A nanobody against a bacterial 8-oxo-dGTP diphosphatase

The starting design is a nanobody that sits against a bacterial 8-oxo-dGTP diphosphatase, using its framework as well as all three CDR loops.

Target sequence: MKPTLNVVAGIIWRNEHYLAVERPEGANMAGWWEFPGGKIEESETAEQALVRELQEELGITPQKFSFWQEVSHIYDDFTVQLHFYHVREFSGEVQALEQQKMEWIDPNHTVSLPFLPADIPIVEALHL

Starting nanobody: DVQLQESGGGLVQAGGSLRLSCAASGSISSYDASGWWRQAPGKEREFVARITKAGRTALADSVKGRFTISIDSAENTLALQMNRLKPEDTAVYYCFAAGLSAYWGQGTQVTVSS

Residues are numbered sequentially along each chain, not by an antibody scheme. All structures and changes in binding described here are computed, and none has been checked by measurement.

The binder's Trp37, Phe96 and Trp104 gather around target Trp32, while its Trp37 and Phe47 meet target Pro114. CDR1 rests on target Pro117, CDR2 on Ile120 and Glu124, and CDR3 reaches Met29, Tyr75 and Phe78.

The first mutant, R50L, replaces a CDR2 arginine that lies against target Ile120. Carrying it, the binder is predicted to attach less firmly. Leucine still meets Ile120, and the backbone of binder Leu100 gains a hydrogen bond to target Asn28, so the contacts do not explain the decline. The starting sequence remains the working design.

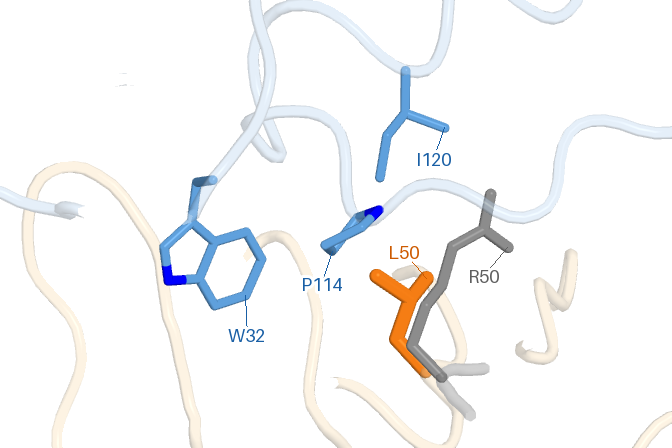
R50L near target Trp32, Pro114 and Ile120, with the old side chain gray, the new one orange and target residues blue. Here and below, any dashes link polar atoms that lie close in one sampled model; the text follows the consensus of the predictions, so the two can differ.

D32L and T52S change a CDR1 aspartate resting on target Pro117 and a CDR2 threonine touching Ile120. In the model, this mutant looks like an improvement. Leu32 spreads across target His73, Pro117 and Ala118, and Ser52 hydrogen-bonds to Glu124. Binder Arg50 also gains a salt bridge to Glu124, and Phe47 reaches target Leu113. Leucine plausibly suits this largely nonpolar patch better than a carboxylate, although the two substitutions cannot be credited separately. Both enter the working design.

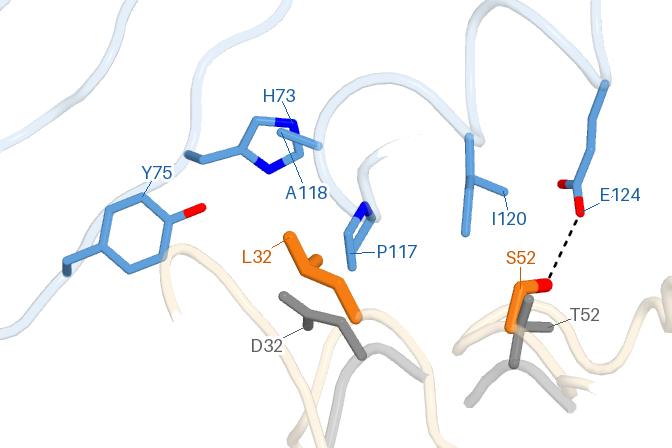
D32L and T52S with target His73, Tyr75, Pro117, Ala118, Ile120 and Glu124.

L100Y and A102D both fall in CDR3. Leu100 lies against target Tyr75 and Phe78, with a backbone hydrogen bond to Tyr75, and Ala102 touches Met29. Predicted binding is greatly diminished, and no reliable placement of the binder emerges. Tyrosine may crowd the aromatic pair, or aspartate may be poorly hydrated beside methionine. The pair is discarded.

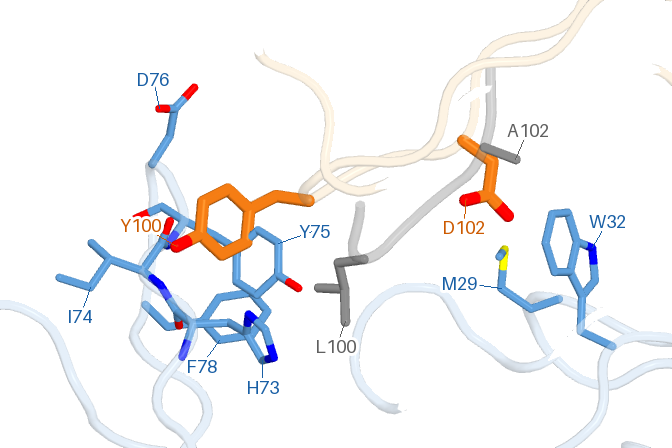
L100Y and A102D laid onto the earlier design's pose, near target Met29, Trp32, Tyr75 and Phe78.

F96M replaces the CDR3 phenylalanine that presses against target Trp32. When it is applied, binding is expected to weaken sharply, and the modelled complex becomes uncertain. Methionine is hydrophobic but flexible, so this single substitution suggests that the tryptophan needs a flat, rigid partner. Phe96 stays.

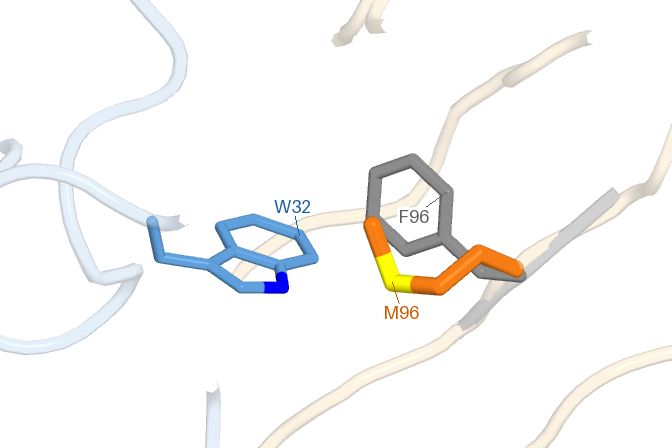
F96M laid onto the earlier design's pose, beside target Trp32.

A33Y and S101W put aromatic rings in place of a CDR1 alanine on target Pro117 and a CDR3 serine that only grazes Asn28 and Met29. With both, the binder is predicted to attach far less firmly, and its position is no longer well defined. One or both rings may lack room. Neither is kept.

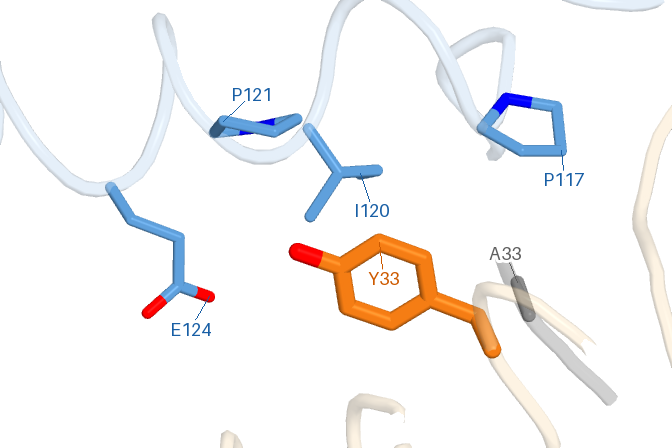
A33Y with target Pro117, Ile120, Pro121 and Glu124.

S101F and A102W enlarge that same serine and the neighboring alanine, which touches target Met29. Computationally, this mutant is a long step backward, with no trustworthy binding arrangement. Adjacent bulky side chains could keep CDR3 from settling against the target's Asn28–Met29 loop, though either might be responsible. The working design is unchanged.

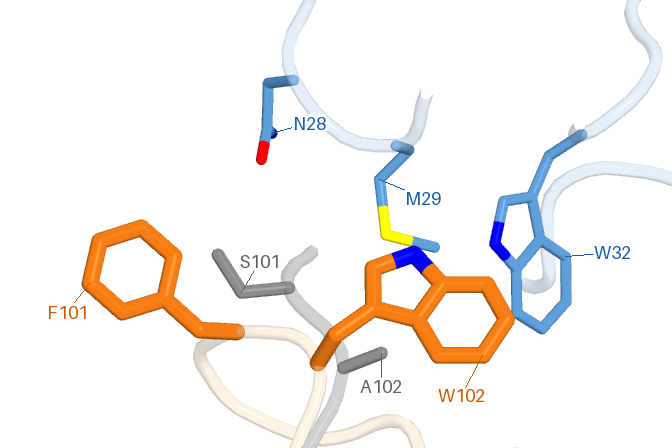
S101F and A102W laid onto the earlier design's pose, near target Asn28, Met29 and Trp32.

A102P alone alters the alanine beside target Met29. Predicted binding is enhanced. Pro102 keeps that contact and adds target Trp32, while binder Ala98 comes onto Pro117. Binder Leu32 loses target Ala118, and Leu100 gives up its backbone hydrogen bond to Tyr75. Proline probably helps by offering a compact nonpolar surface and stiffening the loop, without the charge of aspartate or the bulk of tryptophan. It joins the working design.

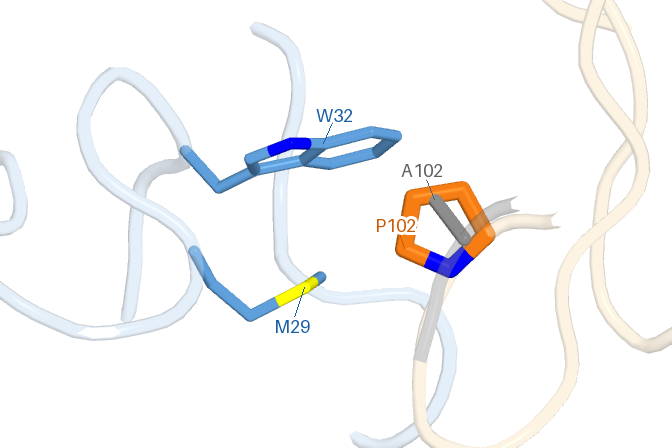
A102P beside target Met29 and Trp32.

R50K and L100D replace the arginine that touches target Ile120 and pairs with Glu124, and the leucine on Tyr75 and Phe78. When they are applied, the modelled association weakens greatly, leaving no dependable orientation. Lysine keeps the charge but lacks arginine's flat guanidinium group, and aspartate would be a poor match for aromatic faces. Either could explain the result, and both are dropped.

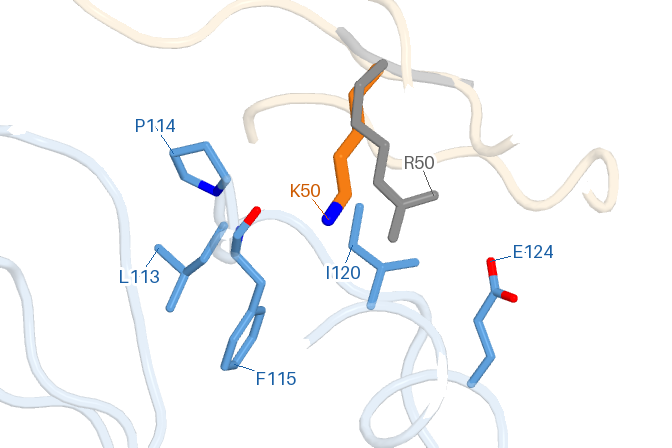
R50K laid onto the earlier design's pose, near target Leu113, Pro114, Phe115, Ile120 and Glu124.

R56S and G99D change a CDR2 arginine lying against target Glu124 and a CDR3 glycine that brushes Tyr75, Pro117 and Ala118. Carrying them, the binder is expected to attach more firmly. Ser56 both touches Glu124 and hydrogen-bonds to it, while Asp99 rests against Tyr75 and bonds to it through the backbone. Binder Arg50 loses its salt bridge to Glu124, so a well-placed hydroxyl may serve this glutamate as well as an opposite charge does. The gain belongs to the pair, and both are carried forward.

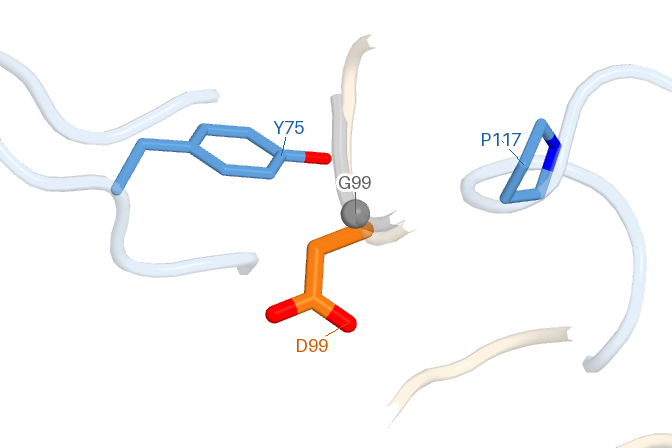
G99D with target Tyr75 and Pro117.

S101A removes the hydroxyl from the serine at the edge of target Asn28 and Met29. By prediction, this mutant makes little difference. Alanine keeps only a faint contact with Met29, which suggests that the hydroxyl contributes little. The working design retains serine.

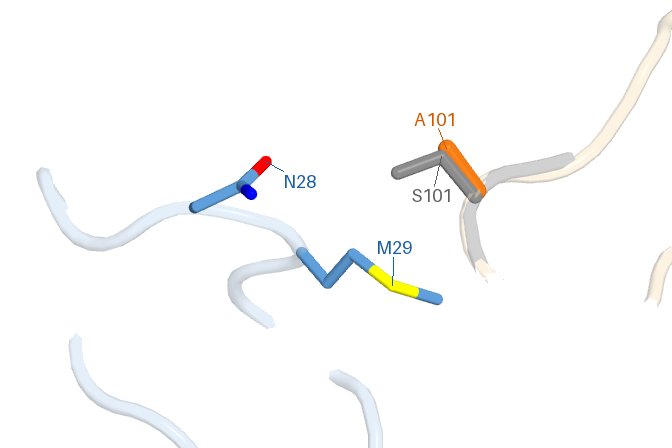
S101A near target Asn28 and Met29.

S56A makes the same chemical change at a serine that hydrogen-bonds to target Glu124. Predicted binding is diminished. Alanine cannot form the bond and scarcely reaches the glutamate. Other contacts go too: binder Ala58 with target Val111, and the hydrogen bonds from binder Lys64 to the Thr110 backbone and from the Asp99 backbone to Tyr75. The hydroxyl thus appears to help seat the wider interface, and Ser56 stays.

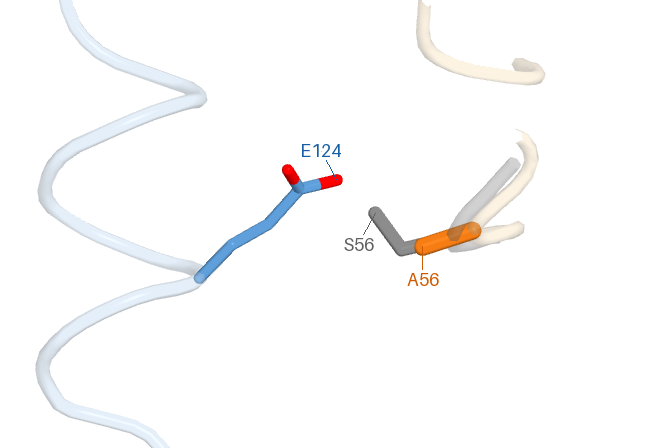
S56A beside target Glu124.

R50K and S56Y together alter the arginine on target Ile120 and the serine bonded to Glu124. With this pair, binding is expected to weaken severely, and the binder cannot be placed with assurance. Tyrosine holds its hydroxyl much farther out than serine, perhaps too far for the same bond. Lys50 has now appeared in two poorly placed mutants, which casts suspicion on it without isolating it. Neither substitution is adopted.

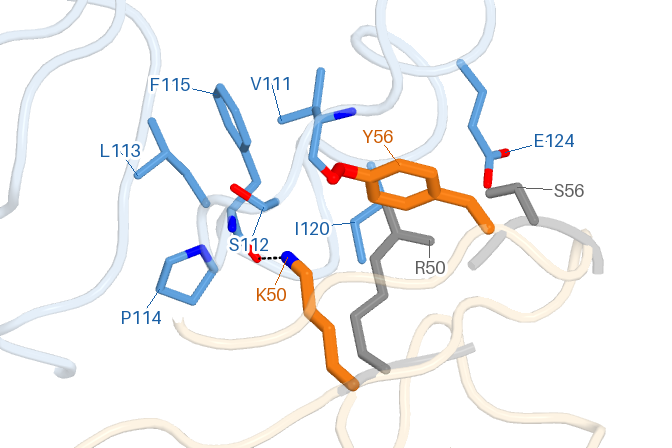
R50K and S56Y near target Val111 through Phe115, Ile120 and Glu124.

A58L and L59R change a CDR2 alanine against target Val111 and a leucine that skims Val111 and Ser112. Carrying them, the binder is predicted to attach much less firmly. Leu58 meets Ser112 instead of Val111, and Arg59 only grazes Ser112. Binder Ser52 trades its Glu124 hydrogen bond for contact with Ile120, Ser56 no longer nestles against Glu124, and Phe47 loses Leu113. New contacts from binder Leu32 to Ala118 and Trp37 to Gly31 do not compensate. The added bulk may shift CDR2 away from the glutamate, and the pair is set aside.

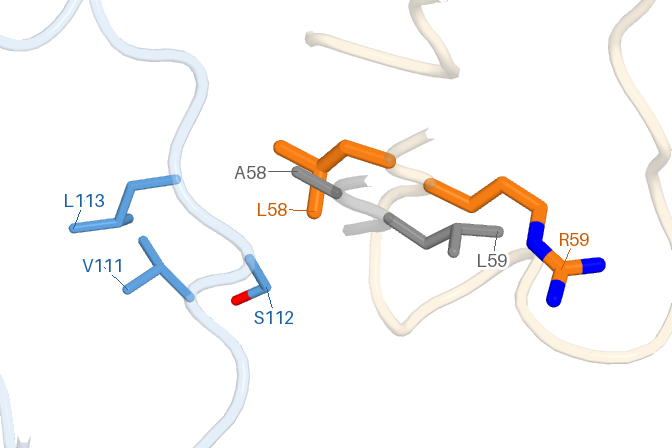
A58L and L59R with target Val111, Ser112 and Leu113.

S56Y and D99W replace the serine bonded to target Glu124 and the aspartate whose backbone bonds to Tyr75. In the model, this mutant is a step backward. Each ring touches the same partner as before, but both hydrogen bonds disappear. Binder Arg50 regains its salt bridge to Glu124 and Leu100 reaches target Val80, yet these seem not to make up for the lost bonds. Ser56 and Asp99 remain.

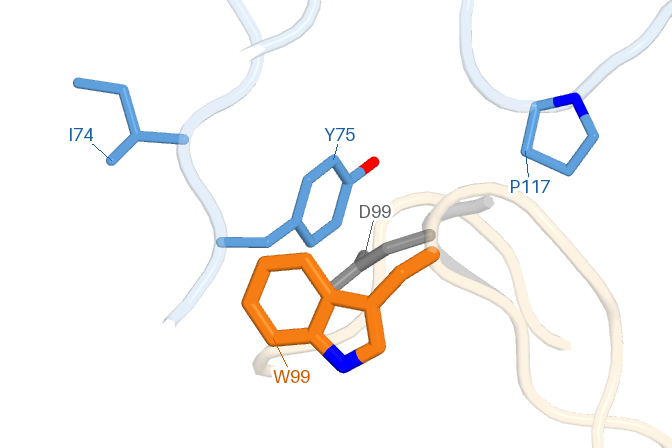
D99W with target Ile74, Tyr75 and Pro117.

L59E puts a charge on the leucine that skims target Val111 and Ser112. Predicted binding is essentially preserved. Glu59 forms a backbone-to-backbone hydrogen bond with Val111, while binder Asp99 loses its bond to Tyr75, and the two changes may offset each other. Leucine is retained.

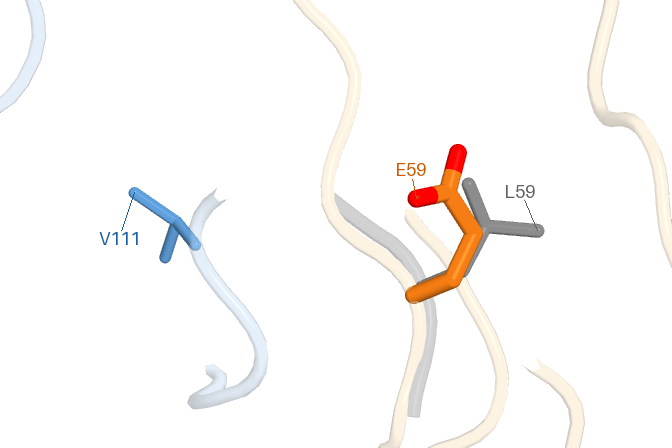
L59E beside target Val111.

The best design overall carries D32L, T52S, R56S, G99D and A102P. Its modelled interface is confident, and its predicted binding is far better than that of the starting design.

Final nanobody: DVQLQESGGGLVQAGGSLRLSCAASGSISSYLASGWWRQAPGKEREFVARISKAGSTALADSVKGRFTISIDSAENTLALQMNRLKPEDTAVYYCFAADLSPYWGQGTQVTVSS

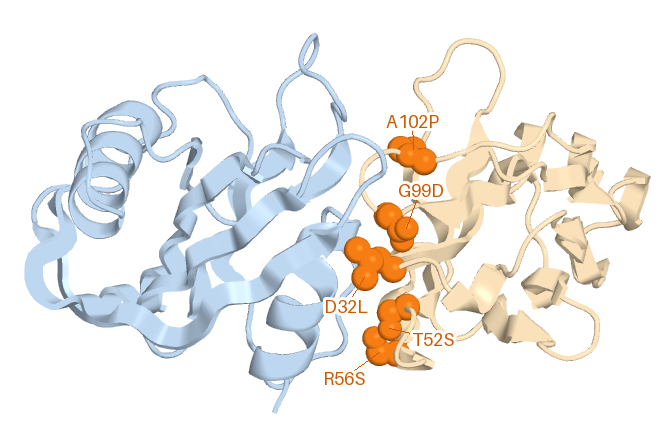
The final complex, with the target pale blue, the binder pale orange and side chains that differ from the start as orange spheres.

For this target, the predictions favor a close nonpolar fit supported by short hydrogen bonds. Target Trp32 is best served by aromatic Phe96, alongside the binder's Trp37 and Trp104, with compact Pro102 spanning it and Met29. Binder Phe47 covers target Ser112 to Pro114, Leu32 and the small Ala33 and Ala98 cover Pro117, and Leu100 meets Tyr75 and Phe78. Target Glu124 favors serines at binder positions 52 and 56, with the clearest evidence at 56. Arginine is preferred at binder position 50, beside Ile120, and Asp99 offers a backbone bond to Tyr75.

The predictions argue against methionine at binder position 96, leucine at 50 and alanine at 56. More tentatively, because these were tested only in pairs, they disfavor lysine at 50, tyrosine at 100, aspartate at 100 or 102, arginine at 59, and large side chains at 33, 56, 58, 99, 101 and 102. Alanine at 101 and glutamate at 59 are tolerated but bring no predicted gain.